# Redesigning a minibinder against SecB

SecB, a subunit of the bacterial preprotein translocase, is a chaperone that keeps proteins unfolded until their export. The site studied here lay along one of its β-strands, flanked by neighbouring strands, helices and loops.

Target sequence: MKNAKLQKAIDTLQIQDVYLRDCLSRCVGDFDPKYCDDYSQLTVQYLHVVKQSVVMEREGDGRLLRVFVDTGARWVDLTESDEECSVRAMIEASFVAEYRVTGELDQTCIDEFSLKNASYHIWPYWRELLTNQCTRMHLPRLMLPAVQLAHNRHENLSEPMDVDQSVI

Starting minibinder, 67 residues: NDDDDDSDLQIFLPEIGGLSPQLWFDEKLKKLILKVAGYSVELSEDASKEEIMKALEELVEKAKKNQ

At the start, a binder loop containing Phe12 and Leu13 met the target around Val50, while the binder's first strand, containing Trp24, ran alongside target Gln45 to Leu47. Each step made substitutions in the template, meaning the best design so far. Every structure and every verdict on binding came from a computed prediction of the interface, with nothing measured.

## Step 1: F12Y + L13N

Relative to the template, F12Y + L13N was predicted to weaken the interaction. Binder Phe12 had nestled among target Val50, Gln52, Asp111, Ser114 and Leu115. Binder Leu13 had rested on target Val49, with backbone hydrogen bonds to Val50 and Lys51. The variant could not be placed reliably, perhaps because both substitutions brought polar groups to partly greasy surfaces.

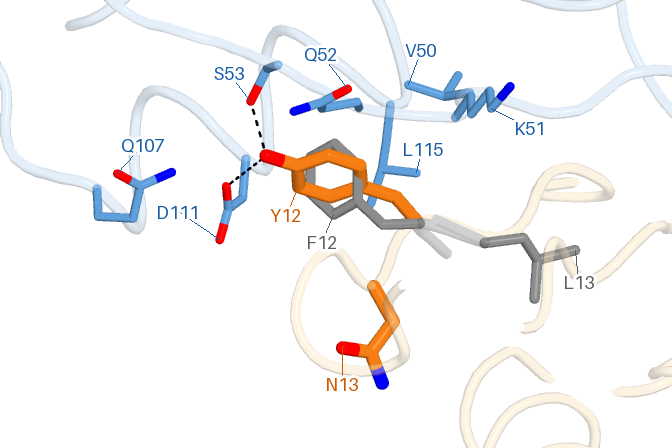
F12Y + L13N near target Val50, Lys51 and Leu115, with old side chains gray, new ones orange and target residues blue. Each close-up shows one of several predicted models, with close polar atoms joined by dashes; some don't hold up in repeat predictions, and the text doesn't count them.

## Step 2: F12W + E15M + L29M

The verdict on F12W + E15M + L29M was poorer predicted binding. In the template's loops, Glu15 had grazed target Lys51 and Leu29 had leaned on target Leu78. No dependable arrangement emerged for the variant. Tryptophan may have crowded the space Phe12 filled, and methionine at 15 removed a charge complementary to the lysine.

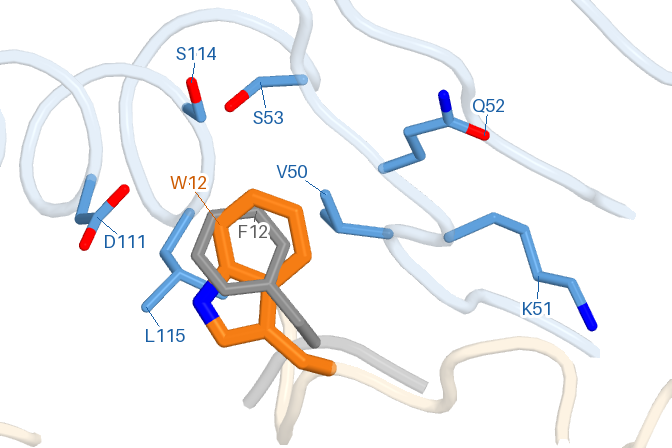
F12W beside target Val50, Asp111 and Leu115.

## Step 3: D5E + L23H + W24Y

For D5E + L23H + W24Y, the model expected binding to fall sharply. Binder Asp5 and Leu23 had made only glancing contacts, but Trp24 had spread across target Gln45 to Leu47, Gly72 to Arg74, and Glu92. Tyrosine's smaller ring plausibly covered less of that surface, although the variant's position was too uncertain to check.

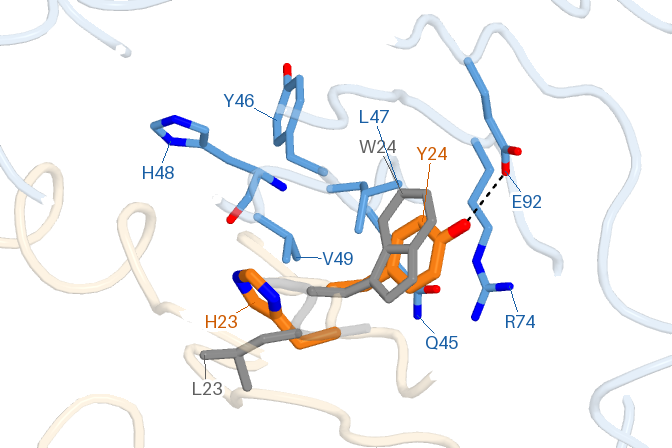
W24Y + L23H near target Gln45, Leu47 and Arg74.

## Step 4: F12S + K28V

As far as predicted binding went, F12S + K28V was highly detrimental. Binder Lys28 had only skimmed the target near Thr43, so the likelier cause was exchanging the ring of Phe12 for a small polar group. That would leave target Val50 and Leu115 uncovered, but no trustworthy complex was available to confirm it.

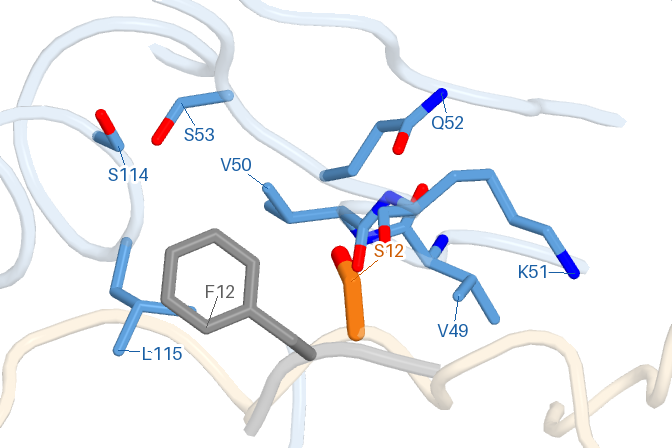
F12S, overlaid on the earlier pose, near target Val50, Ser114 and Leu115.

## Step 5: D3E + P14A + L29K

Scoring D3E + P14A + L29K suggested poorer binding, and the variant's placement was unresolved. Binder Asp3 had lacked a lasting contact, and Pro14 had just reached target Lys51. Losing proline may have loosened that loop, while lysine at 29 put a charge where leucine had met the nonpolar target Leu78.

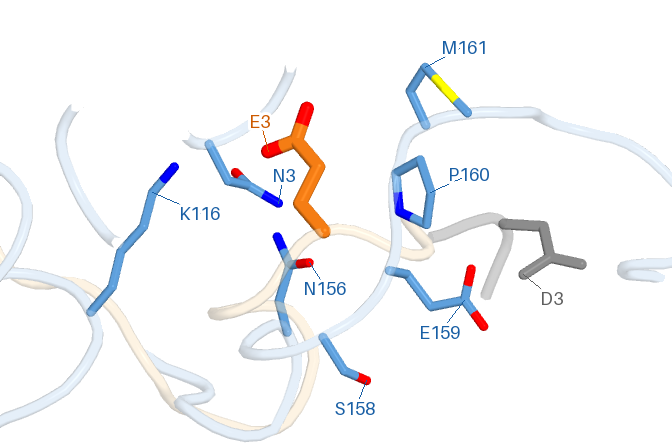
D3E, overlaid on the earlier pose, near target Lys116, Asn156 and Glu159.

## Step 6: L13I + L23I + K54E

Compared with the template, L13I + L23I + K54E gave a weaker predicted interaction and no reliable complex. Binder Lys54, in a helix, had made no stable target contact. Both leucines had lain along the target strand, Leu13 closely and Leu23 loosely. Isoleucine is similarly greasy but branches nearer the backbone, which may have spoiled the fit.

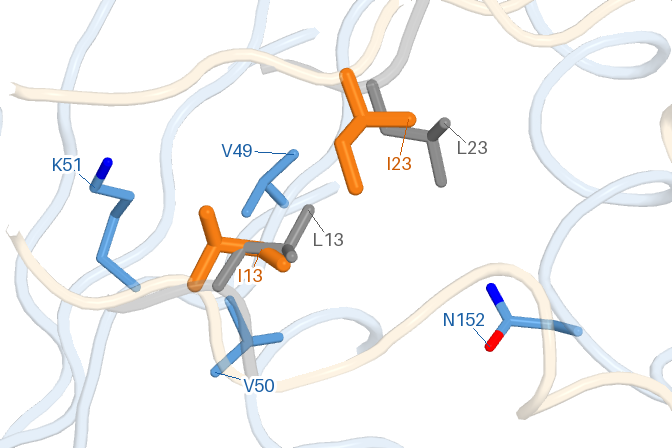
L13I + L23I near target Val49, Val50 and Lys51.

## Step 7: L9N + I11V + E15D

The bottom line on L9N + I11V + E15D was greatly improved predicted binding. Binder Asp15 formed a salt bridge with target Lys51, which the longer glutamate had only grazed. Asn9 eased away from target His151, where leucine had packed, and Val11 kept isoleucine's light touch on target Val50 and Leu115.

The binder also shifted. Its Leu23 gained a backbone hydrogen bond with target His48, while Trp24 left target Gly72 and Leu29 left target Leu78. The new bonds offered a plausible explanation, though no substitution could be credited alone. All three were carried forward in the new template.

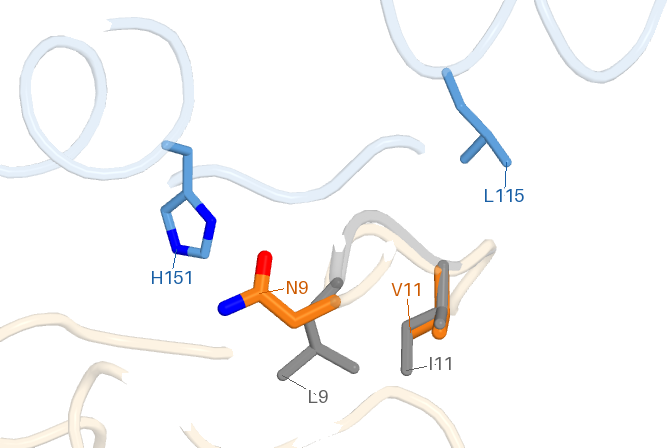
L9N + I11V near target Leu115 and His151.

## Step 8: D6E + F12E + L13N

With D6E + F12E + L13N, binding was expected to drop steeply, and the variant had no well-defined position. Binder Asp6 had been marginal, brushing target His154. More probably, the trouble lay in making both Phe12 and Leu13 polar, with a negative charge introduced near target Asp111.

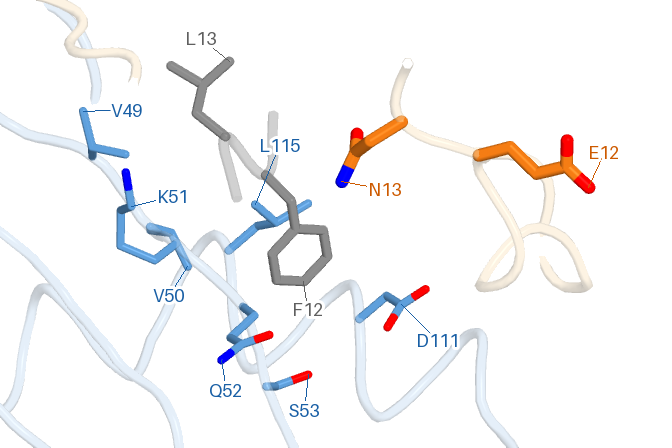
F12E + L13N, overlaid on the earlier pose, near target Val49, Val50 and Asp111.

## Step 9: Q10V + F12I + L32Y

For predicted binding, Q10V + F12I + L32Y was very harmful. Binder Ile12 still met target Val50, Asp111 and Leu115, but missed Gln52 and Ser114. Binder Val10 packed against target His48 and Leu115 but could not reproduce glutamine's hydrogen bond to the Leu115 backbone. Tyr32 lost leucine's faint contact with target His151.

Elsewhere, binder Leu23 lost its bond to target His48. New contacts from binder Trp24 to target Gly72 and binder Lys28 to target Thr43 apparently did not compensate.

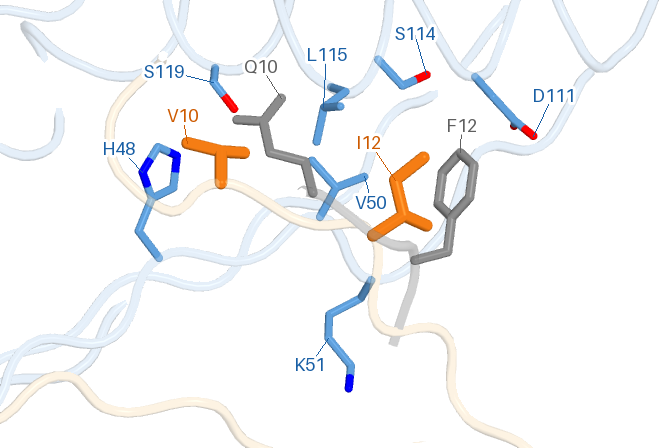
F12I + Q10V among target His48, Val50, Ser114 and Leu115.

## Step 10: D6Y + F12M + W24Q

Evaluating D6Y + F12M + W24Q pointed to much poorer predicted binding. Besides altering the peripheral Asp6, it replaced the binder's two broadly packed rings with flexible chains. Methionine and glutamine probably could not supply the same flat surfaces, though the complex was too uncertain to show their contacts.

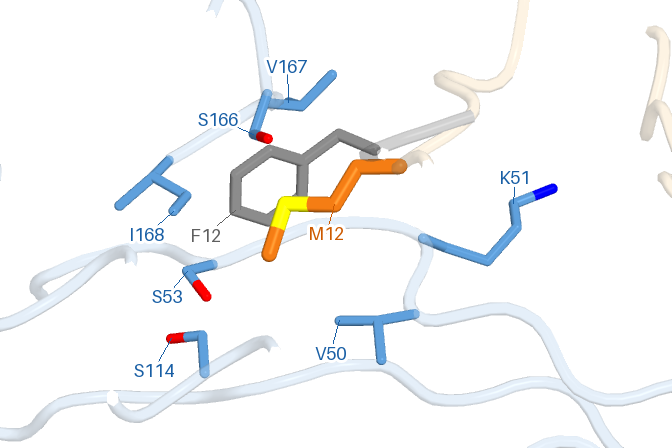
F12M near target Val50, Lys51 and Ser114.

## Step 11: N9T + F12W

Against the template, N9T + F12W made the predicted interaction far weaker. Binder Asn9 had scarcely reached target His151, making the larger ring at 12 the stronger suspect. As in step 2, the tryptophan variant found no convincing placement, suggesting that aromatic character alone was insufficient.

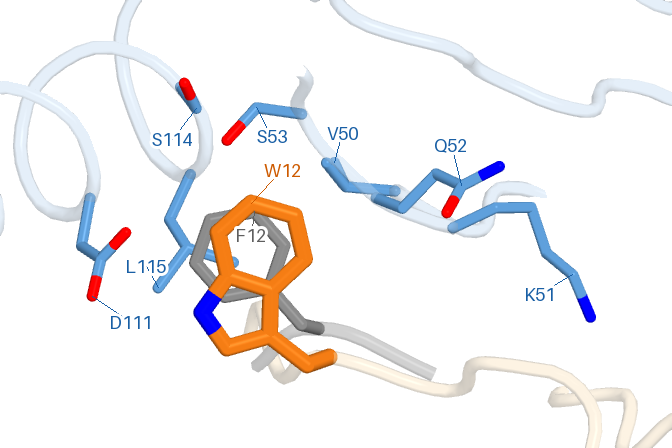
F12W near target Val50, Gln52 and Leu115.

## Step 12: S20T + Q22L + K35P

The upshot of S20T + Q22L + K35P was much poorer predicted binding, with no credible complex. Binder Ser20 had hydrogen-bonded to target Lys51, and Gln22 had rested on target Leu47. Removing binder Lys35 might have relieved repulsion from target Arg74, but proline lacks a backbone NH and could have disrupted the binder's second strand.

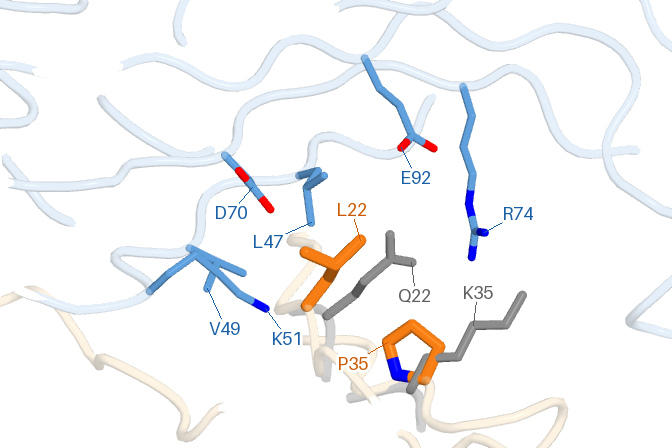
Q22L + K35P, overlaid on the earlier pose, near target Leu47, Arg74 and Glu92.

## Step 13: P21D + F25N

For P21D + F25N, the model anticipated a large fall in binding and could not settle the binder's position. Binder Pro21 and Phe25 had made backbone hydrogen bonds to target Lys51 and Tyr46, respectively. Such bonds depend on chain shape, which losing proline's rigidity or adding asparagine, a poor strand former, might have disturbed.

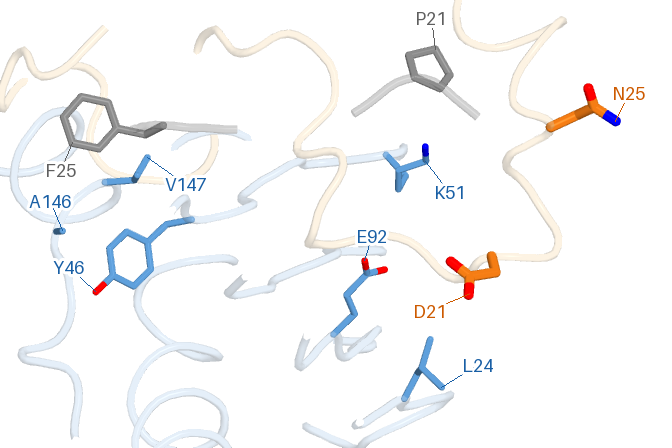
F25N + P21D, overlaid on the earlier pose, near target Tyr46 and Lys51.

## Step 14: D8L + E27V

In terms of predicted binding, D8L + E27V was beneficial. Binder Val27 kept glutamate's backbone hydrogen bond with target Val44 and its packing on Tyr46, and now packed against Val44 too. A compact nonpolar group plausibly suited those neighbours better than a charge. Binder Leu8 lightly met target His151 and Arg153, whereas aspartate had lacked a steady partner. Both substitutions joined the template.

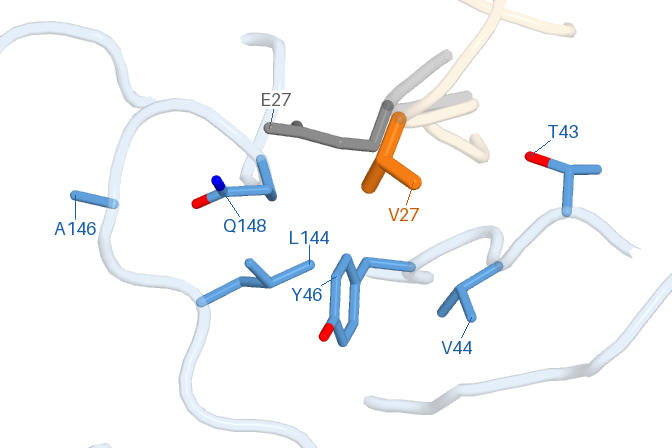
E27V beside target Val44 and Tyr46.

## Step 15: F12I + L19F + E57K

Scoring F12I + L19F + E57K indicated weaker predicted binding. Binder positions 19 and 57 had no lasting target contact before or after. Ile12 reached target Lys51 but gave up the ring's contacts with Gln52 and Ser114. That seemed the likeliest cost, despite a backbone hydrogen bond gained between binder Pro21 and target Lys51.

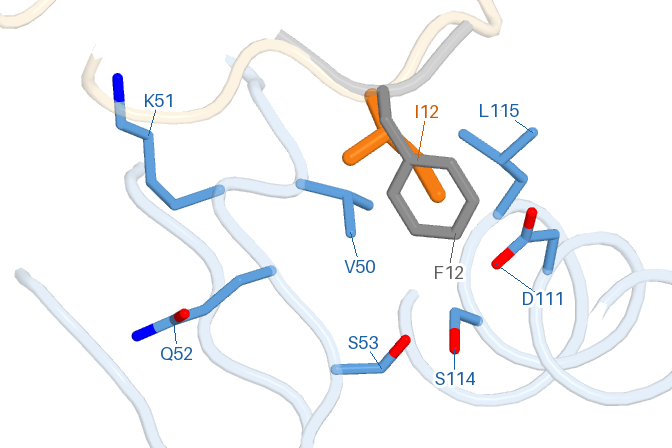
F12I among target Val50, Lys51, Gln52 and Ser114.

## Step 16: F12I + Y39F

Relative to the template, F12I + Y39F weakened the modelled interaction. Binder position 39, in the third strand, stayed clear of the target. Binder Pro21 again gained its bond, and Ile12 again missed target Gln52 and Ser114. This was the cleanest hint that isoleucine underfilled the space.

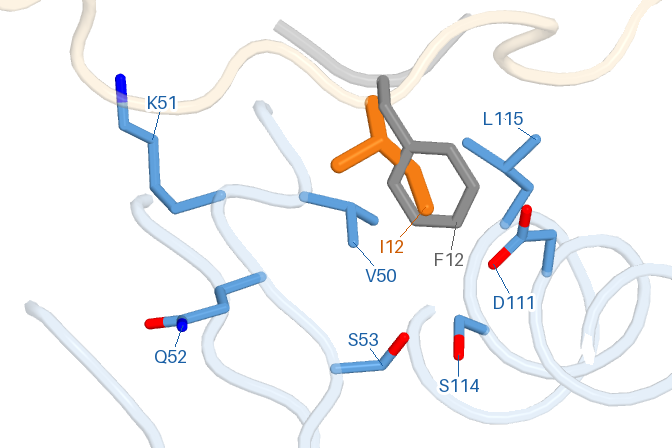
F12I near target Gln52, Ser114 and Leu115.

## Step 17: D6N + S7A + F12I

The result for D6N + S7A + F12I was poorer predicted binding. Binder Asn6 newly brushed the target around His151, position 7 stayed uninvolved, and Ile12 showed the same gaps. The binder shifted, gaining contacts that included a hydrogen bond from its Asn9 to target Ser119. However, binder Trp24 left target Glu92, and binder Asp46 lost a salt bridge with target Arg153.

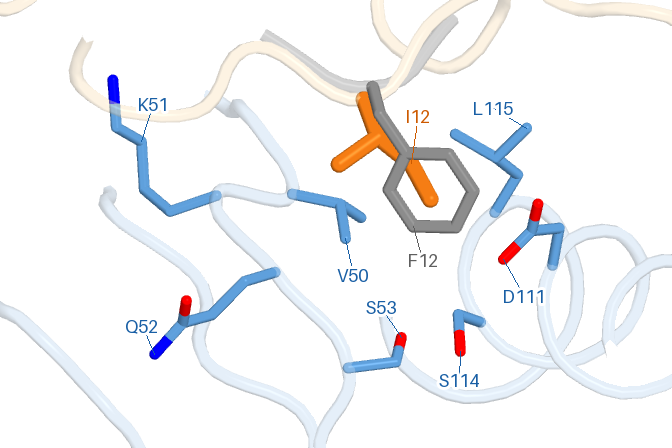
F12I near target Val50, Asp111 and Ser114.

## Step 18: Q10I + F25T + K49Q

For Q10I + F25T + K49Q, the model expected binding to rise. Binder Gln10 had by now only skirted target Leu115, whereas Ile10 settled among target His48, Val49, Ser119 and Val147, a partly nonpolar patch suited to it. Binder Thr25, a good strand former, kept the backbone bond with target Tyr46. Position 49 remained out of contact.

As the binder shifted, its Val11, Pro21 and Gln22 gained hydrogen bonds with target Val50, Lys51 and Glu92, respectively. Binder Phe12 left target Gln52, and Val27 lost its hold on target Val44. Ile10 was a plausible but unisolated contributor, and all three substitutions were retained.

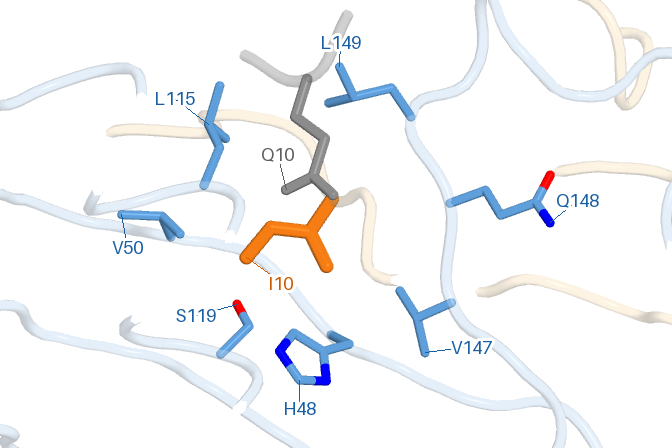
Q10I, with the old binder overlaid on the new pose, among target His48, Ser119 and Val147.

## Step 19: L23I + I33L

As far as predicted binding went, L23I + I33L was severely detrimental. Binder Ile23 lost leucine's light contact with target His48, and Leu33, in the second strand, kept only target Arg74, losing Gln45 and Glu83. The binder moved, breaking the hydrogen bonds from its Pro21 and Gln22. Its Val27 traded target Pro145 for Tyr46, and its Leu29 regained target Leu78. Such faint original contacts hardly explained the large loss, so altered packing within the binder may have contributed.

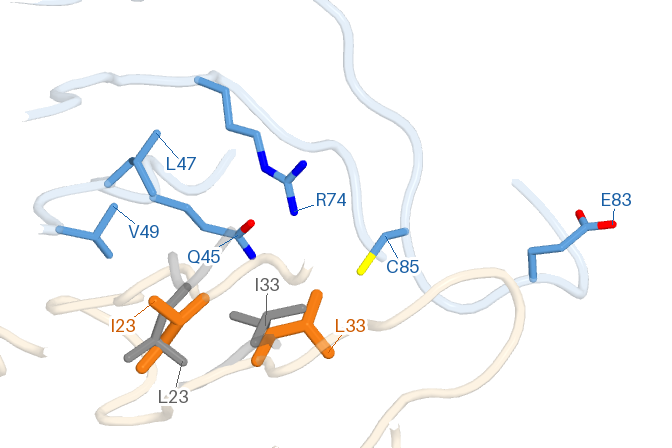
L23I + I33L near target Leu47, Arg74 and Glu83.

## What SecB wants from a binder

The best design came from step 18, carrying D8L + L9N + Q10I + I11V + E15D + F25T + E27V + K49Q. Its interface was confidently modelled, and its predicted binding was far better than the starting design's.

Final sequence: NDDDDDSLNIVFLPDIGGLSPQLWTDVKLKKLILKVAGYSVELSEDASQEEIMKALEELVEKAKKNQ

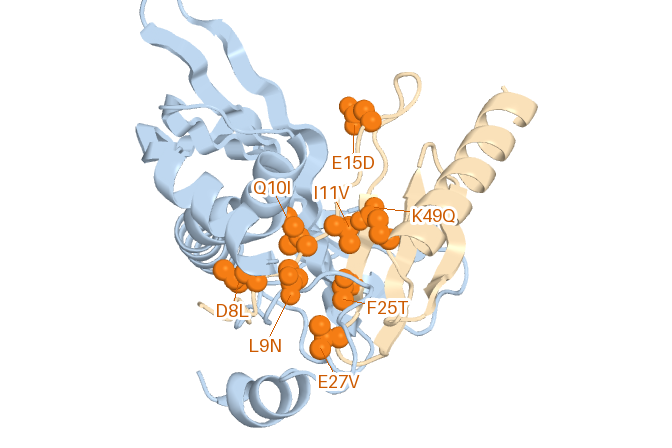
The final complex, with the target pale blue, the binder pale orange and side chains that differ from the start as orange spheres.

The predictions favored a binder that followed the target strand, with backbone hydrogen bonds from binder Val11 and Leu13 to target Val50 and from binder Thr25 to target Tyr46. Two binder rings appeared to anchor it: Phe12 against target Val50, Ser114 and Leu115, and Trp24 across the strands bearing target Leu47 and Arg74. Every variant replacing either ring fared worse, although each also carried other substitutions.

Around these, the predictions favored nonpolar side chains at binder positions 8, 10, 13 and 27, which finally met target Tyr120, Val147, Val49 and Pro145, respectively. They also favored polar partners for target charges, with binder Asp15 facing Lys51 and binder Gln22 facing Glu92. The changes they argued against were resizing the rings, making position 13 polar, putting proline in a strand, and assuming that leucine and isoleucine were interchangeable, especially at binder position 23.